Mutational analysis of a minibinder against a DUF4287 domain-containing protein

The target, a DUF4287 domain-containing protein from a Chloroflexota bacterium, has the sequence: MQVPDPVKDIESMIANLPTRTGRSLDEWVALVDVAGLDKHRAITTFLTSEHGMTGGYANLIALTVLRSPALADHQDPVDMIYAGKNAGLRPLHDAVIGAVSDFGPVESAPKKAWVSLRRSKQFAMVGPGTRGRLDVCLNLPDLPLGGRMEEMTGMASRRVRLSSMEEVDDELVGWLRAAYDRS

The starting binder, 90 residues long, is: MKKLSREELYEILQKKIFEKFKELAKKYGVDVSEEEIKESIKEEYEDFESFYEDLYELIEENPDNPKIEVLLYLYVSYLIFKLEEKREKQ

Structure prediction before any mutation:
Amino acid sequence: MQVPDPVKDIESMIANLPTRTGRSLDEWVALVDVAGLDKHRAITTFLTSEHGMTGGYANLIALTVLRSPALADHQDPVDMIYAGKNAGLRPLHDAVIGAVSDFGPVESAPKKAWVSLRRSKQFAMVGPGTRGRLDVCLNLPDLPLGGRMEEMTGMASRRVRLSSMEEVDDELVGWLRAAYDRS
Amino acid sequence: MKKLSREELYEILQKKIFEKFKELAKKYGVDVSEEEIKESIKEEYEDFESFYEDLYELIEENPDNPKIEVLLYLYVSYLIFKLEEKREKQ
């Protein structure tokens, strides 16, 4: 009797991910990384409950993520975010964190590519953006768009892009305060 | 069909994981003791309780379901990876 060949079944599952789930394996892994999930139960619950995924595909993705190097216990996660090309943004990041720290209790939860700022829930995300800018993302869906206040979708509703220390000003701090007070 | 207790399902699954670990370790040329296999399984169990629940449903419905072998392969490959990662740290 011939034993099934699960490697071929796994290769077929990977090839079928785009048509069956709408995203490739790499795209799903990136989505899980952005969500900041690093435990098997959290990853599989996210995929099955929020994305309607069957357990086989959810486990494939979760086990792929978990075979990647863990978020490092050996290095400051914020240092990793601002390694290399993003190193010049670290002072700007620190200025934003400093302004927020004056509001009251806040938890900084570093993720792979950004820092989540939290009270009872996330009120802001801070991390490298495009073209050498820092992104400050806020949950303020009712604020008017315009100027440097941009619409975004996903884990936050608004984004402000910073290029210089002068842009960490009373207006930005006011927006951060508003998000903080609502969390 | 006969309903298995949760403890009986756990014992069946543990045996399947243990035997698959031995099979794949031999295939990959990874020299492991039975004690190392048991420790690897124990170390990861709490993080993978929901994985076990998924397999319990498959085993209870049809213990010959080919999806069981897919999931065992994925999980045991992960366990072997973790064992080798641990060895490299030392």

The site is largely helical. The binder's second helix meets target His40, Asn59, Leu63 and Leu66, while its third covers a nonpolar patch including target Pro6, Ile10, Leu60 and Leu63 and reaches Arg67. All structures and effects on binding are computed, and none has been tested experimentally. Each mutant is compared with its parent sequence, the best design up to that point.

Mutating phenylalanine 48 to glycine and leucine 71 to isoleucine is predicted to leave the binder holding the target far less tightly. In the parent, Phe48 rests against target His40, Leu63 and Leu66, and Leu71 against target Asn59. The mutant cannot be placed reliably. Glycine removes a large nonpolar surface and may loosen the second helix, although neither mutation is isolated.

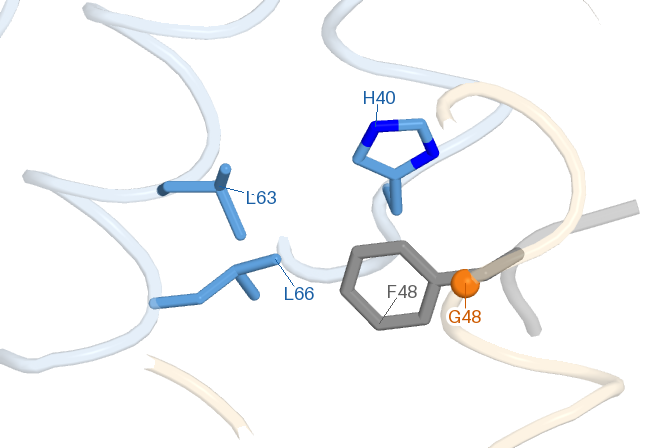
Phenylalanine 48 to glycine, with the old side chain in gray, the new residue in orange, and target His40, Leu63 and Leu66 in blue. These views use one predicted model apiece and draw its polar contacts as dashes; only those that persist from model to model count as bonds in the text.

Changing leucine 74 to phenylalanine and tyrosine 78 to serine greatly weakens predicted binding. These third-helix residues together cover target Ile10, Leu60, Leu63 and Leu66. No dependable complex emerges, but the new ring may crowd the patch while serine leaves part of it bare.

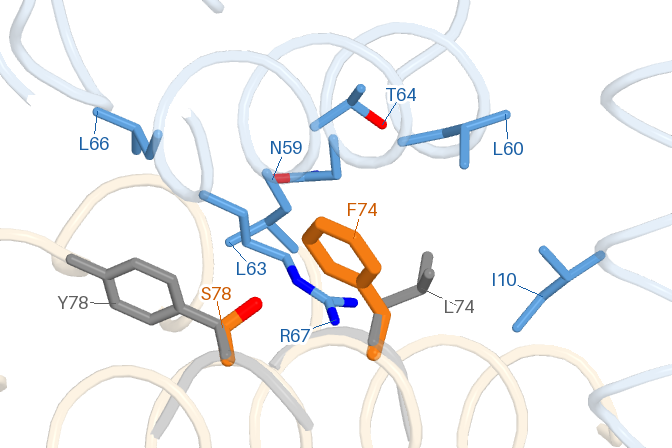
Leucine 74 to phenylalanine and tyrosine 78 to serine, with target Ile10, Leu60, Leu63 and Leu66.

Next to the parent sequence, the mutant combining aspartate 47 to glutamate, phenylalanine 48 to leucine and valine 70 to threonine is expected to bind worse. Binder Asp47 is peripheral, whereas Val70 lies against target Pro6, Asp9 and Ile10. A hydroxyl there, or the smaller side chain at 48, could be responsible, but the mutant's placement is too uncertain to tell.

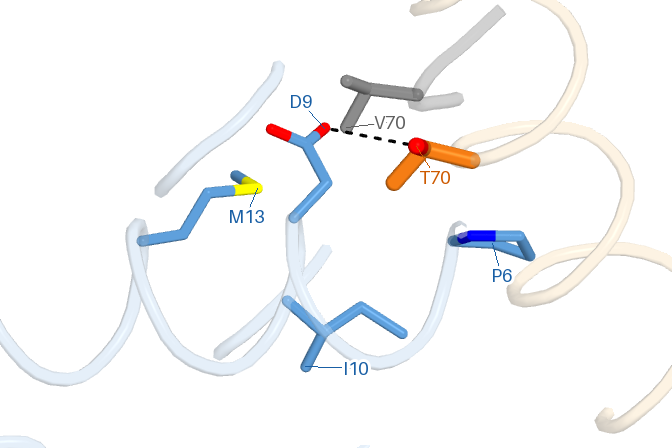
Valine 70 to threonine, with target Pro6, Asp9, Ile10 and Met13.

For phenylalanine 51 to serine, valine 70 to leucine and leucine 71 to threonine, the predicted outcome is a loss of affinity. Binder Phe51 and Leu71 both contact target Asn59, and the ring also meets target His40. Small polar replacements plausibly give up this packing, though the model again offers no trustworthy arrangement.

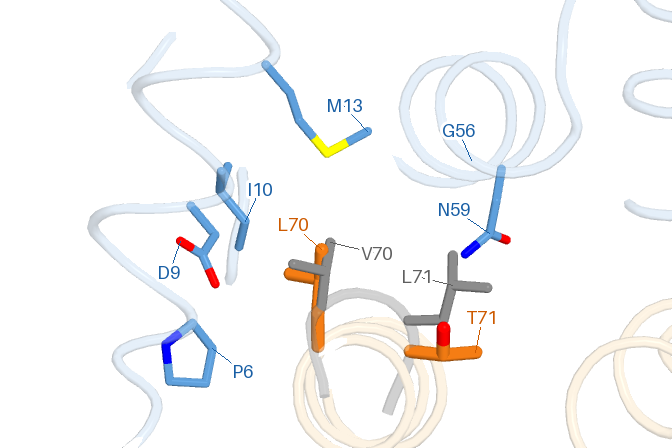
Valine 70 to leucine and leucine 71 to threonine, with target Pro6, Ile10 and Asn59.

Mutating serine 50 to glycine is predicted to leave binding about as tight as before. Binder Ser50 only grazes target His40, Arg41 and Thr44. Glycine makes no lasting contact, while binder Glu49 gains a salt bridge to target Arg41. The mutation is not retained.

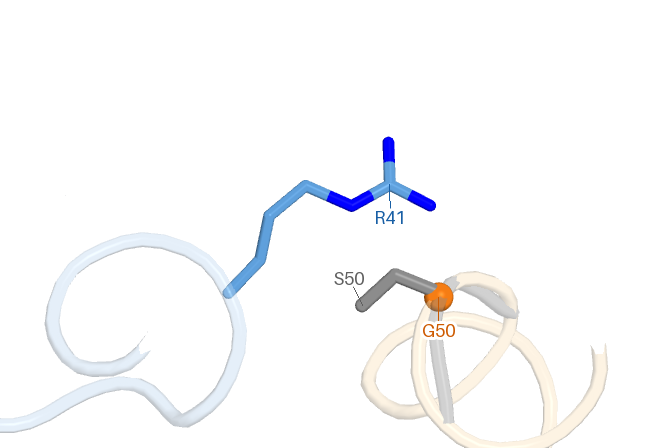
Serine 50 to glycine, with target Arg41.

Changing phenylalanine 48 to methionine and serine 77 to aspartate strengthens predicted binding. Binder Met48 keeps the contacts with target His40 and Leu66, though not Leu63. Where serine hardly reached target Arg67, the negatively charged Asp77 forms a salt bridge. The binder shifts, so that its Ser50 and the backbone of its Phe51 hydrogen-bond to target His40, and its Tyr78 meets target Arg67. The charge pair is a plausible contributor, but the two effects cannot be separated. Both mutations are carried forward.

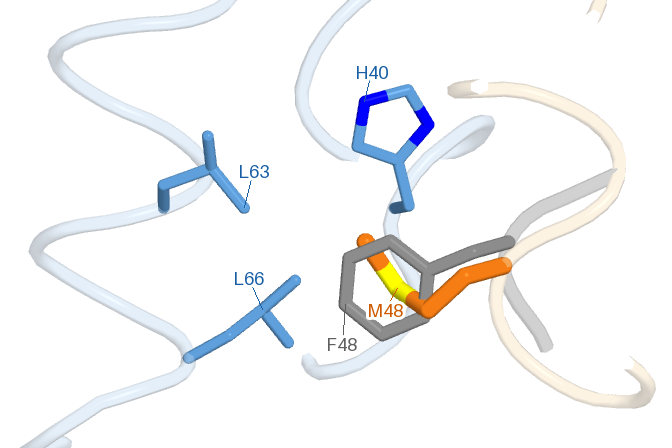
Phenylalanine 48 to methionine, with target His40, Leu63 and Leu66.

Against this new parent sequence, the mutant with methionine 48 to serine and tyrosine 75 to isoleucine is expected to bind far worse. It has no reliable position on the target. Serine is probably too small to span target His40 and Leu66 as methionine does. Binder Tyr75 only brushes target Leu63, but its replacement may also matter.

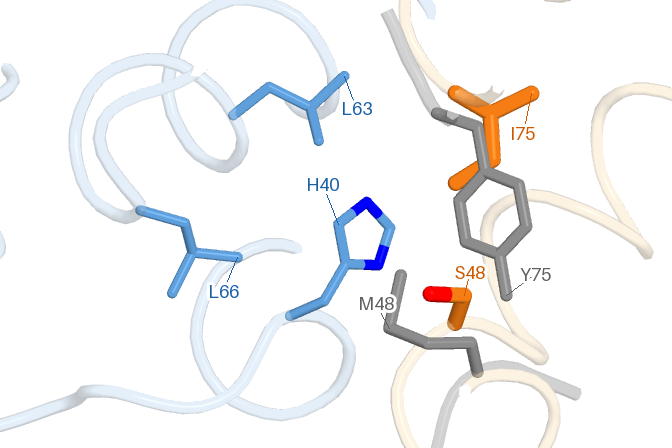
Methionine 48 to serine and tyrosine 75 to isoleucine, with target His40, Leu63 and Leu66.

For leucine 58 to isoleucine, glutamate 69 to lysine and phenylalanine 81 to histidine, the predicted outcome is a gain of affinity. Binder His81 lies against target Arg67 as phenylalanine did, and its polar ring adds a hydrogen bond to that residue's backbone. Binder Ile58 and Lys69 make only glancing contacts. As the binder repositions, its first-helix Lys20 and Lys27 form salt bridges with target Asp5, its Lys67 meets target Met13, and its Tyr73 leaves target Val7. The added polar contacts may explain the gain, and all three mutations are kept.

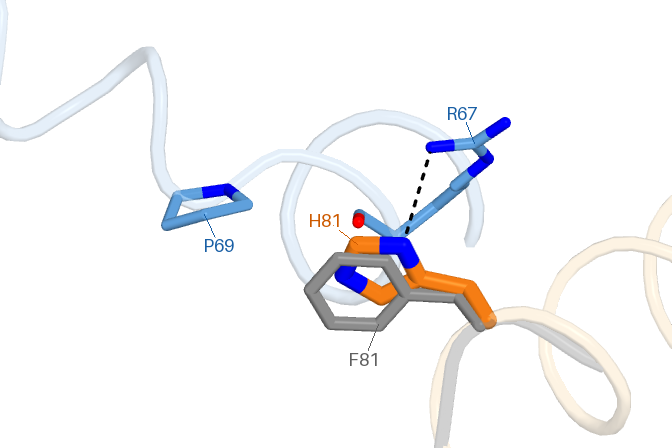
Phenylalanine 81 to histidine, with target Arg67 and Pro69.

Mutating lysine 67 to methionine is predicted to leave the binder holding the target more tightly. This third-helix position keeps its contact with target Met13 and adds Gly56, while binder Leu71 gains target Leu60. An uncharged, flexible side chain seems to suit this nonpolar surface better than a charged one. The mutation joins the parent sequence.

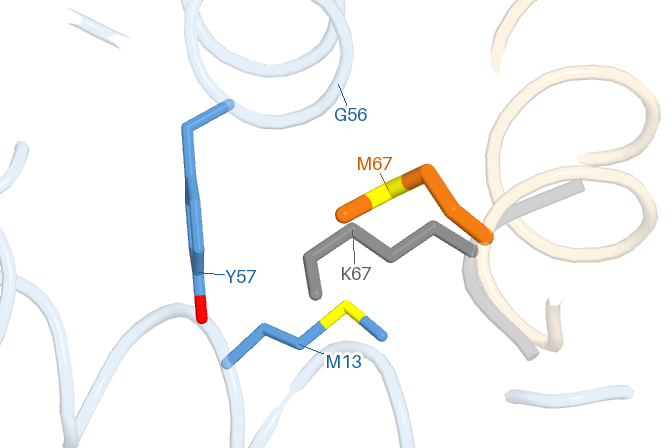
Lysine 67 to methionine, with target Met13, Gly56 and Tyr57.

Changing aspartate 54 to tyrosine, valine 70 to tryptophan and tyrosine 75 to leucine greatly weakens predicted binding. In the parent, Asp54 forms a salt bridge with target Arg41 and a hydrogen bond with Asn59, which tyrosine trades for contacts with target Gly55 and Gly56. Binder Trp70 loses target Ile10, and binder Leu75 scarcely reaches target Leu63, which Tyr75 covers in this parent. The binder moves, perhaps to accommodate the two bulky rings.

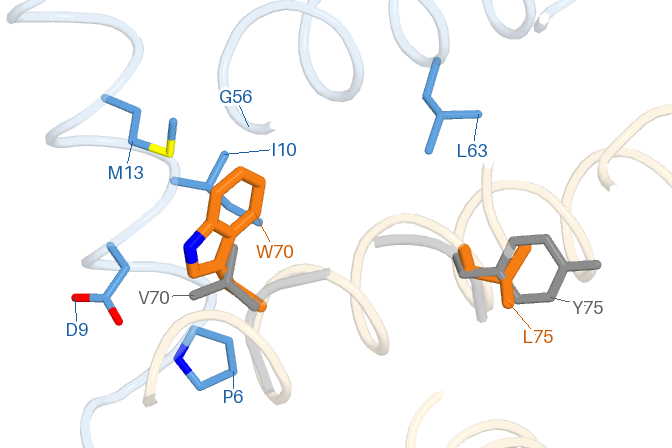
Valine 70 to tryptophan and tyrosine 75 to leucine, with target Pro6, Ile10, Met13 and Leu63.

Next to the parent sequence, the mutant with aspartate 54 to glutamate and glutamate 85 to isoleucine is expected to bind worse. Binder Glu54 hydrogen-bonds to target Thr44 and Asn59 but lacks the salt bridge to Arg41, suggesting that length matters as well as charge. Binder Ile85 settles against target Pro69. This and other new contacts apparently fail to offset the losses, which include some packing against target Leu60 and Leu63.

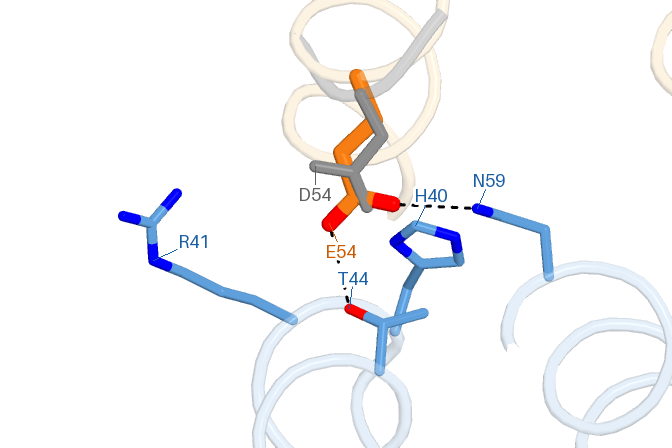
Aspartate 54 to glutamate, with target His40, Arg41, Thr44 and Asn59.

For leucine 74 to isoleucine, the predicted outcome is a loss of affinity. Both side chains contact target Ile10, Leu60 and Leu63, so the contacts do not explain the result. Isoleucine branches closer to the backbone and may fit the patch or the helix less well.

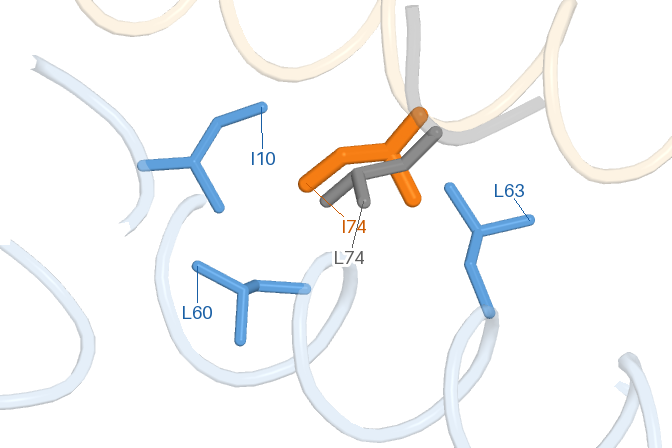
Leucine 74 to isoleucine, with target Ile10, Leu60 and Leu63.

Mutating methionine 48 to valine, phenylalanine 51 to methionine and valine 70 to isoleucine is predicted to leave binding less tight. The shorter Val48 makes no stable target contact, and binder Met51 still touches target His40 but loses both the backbone hydrogen bond to it and the contact with target Leu63. The binder shifts and gains contacts, including its Ile70 with target Asp9, but thinner packing along the second helix may outweigh them.

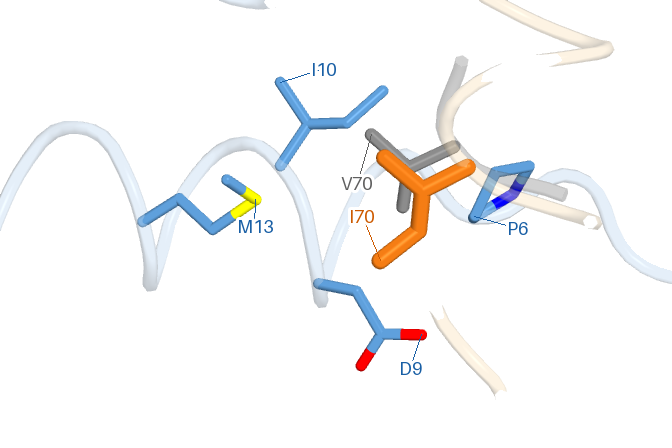
Valine 70 to isoleucine, with target Pro6, Asp9, Ile10 and Met13.

Changing lysine 27 to tyrosine and valine 70 to phenylalanine weakens predicted binding. Binder Tyr27 replaces a salt bridge to target Asp5 with a hydrogen bond and touches target Pro6. In the shifted complex, binder Phe70 exchanges target Pro6 for Asp9, and binder Tyr73 leaves target Asp5. The lost charge pair, the added bulk or both could be responsible.

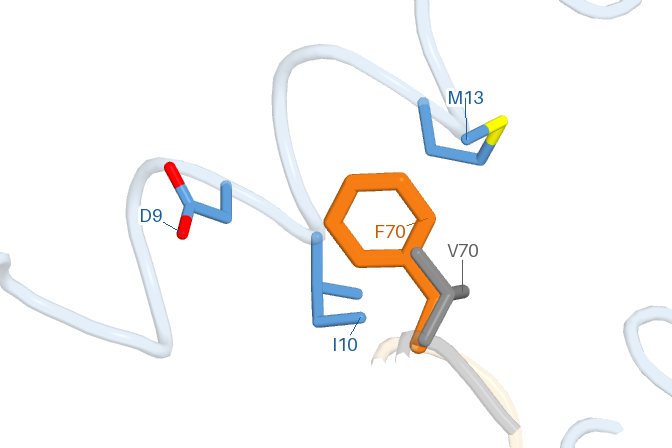
Valine 70 to phenylalanine, with target Asp9, Ile10 and Met13.

Compared with the parent sequence, the mutant combining serine 50 to aspartate, aspartate 54 to glycine and aspartate 77 to tyrosine is expected to bind far worse. Binder Asp50 pairs with target Arg41 but gives up serine's hydrogen bonds to target His40 and Arg41. Binder Gly54 and Tyr77 lose the salt bridges to target Arg41 and Arg67, respectively, and the displaced binder's Leu74 leaves target Ile10. One new charge pair apparently cannot replace this network.

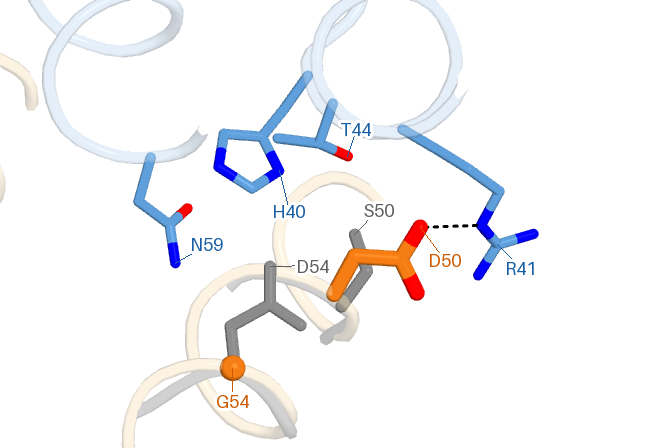
Serine 50 to aspartate and aspartate 54 to glycine, with target His40, Arg41, Thr44 and Asn59.

For tyrosine 73 to arginine, the predicted outcome is a loss of affinity. The binder's tyrosine lies across target Asp5 and Pro6, both in a loop, and Ile10. Arginine retains only the Ile10 contact and forms no salt bridge with Asp5, suggesting that a broad ring serves better here than a positive charge.

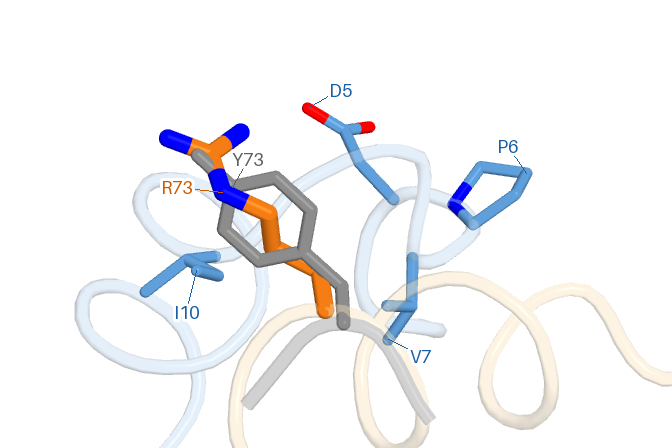
Tyrosine 73 to arginine, with target Asp5, Pro6, Val7 and Ile10.

The best design overall is the lysine 67 to methionine mutant, which also inherits Met48, Ile58, Lys69, Asp77 and His81. It is predicted to bind far better than the starting binder, and its interface is modeled with confidence. Its sequence is: MKKLSREELYEILQKKIFEKFKELAKKYGVDVSEEEIKESIKEEYEDMESFYEDLYEIIEENPDNPMIKVLLYLYVDYLIHKLEEKREKQ

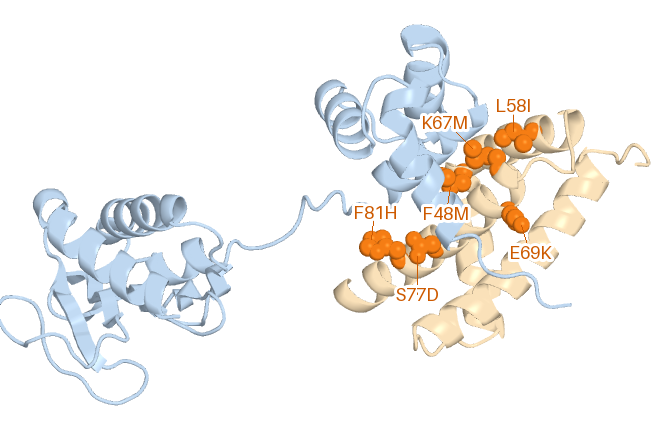
The final complex, with the target in pale blue, the binder in pale orange, and side chains that differ from the start as orange spheres.

The predictions favor a binder whose third helix presents a closely fitted nonpolar face to target Pro6, Ile10, Met13, Leu60 and Leu63. Single mutations support methionine over lysine at binder position 67, tyrosine over arginine at 73 and leucine over isoleucine at 74. Combined mutations suggest, less directly, keeping a compact valine at 70, leucine at 71 and aromatic rings at 75 and 78, with a long nonpolar side chain at 48 and phenylalanine at 51 beside target His40.

Around this core, the models favor polar partners for the target's charged and polar groups: binder Ser50 for target His40, the short acidic Asp54 for target Arg41 and Asn59, binder Asp77 and His81 for target Arg67, and binder Lys20 and Lys27 for target Asp5. They disfavor designs with small residues at binder position 48, bulky rings at 70, small polar residues in place of the packing side chains, or the loss of these salt bridges, although each of those changes is seen only alongside others.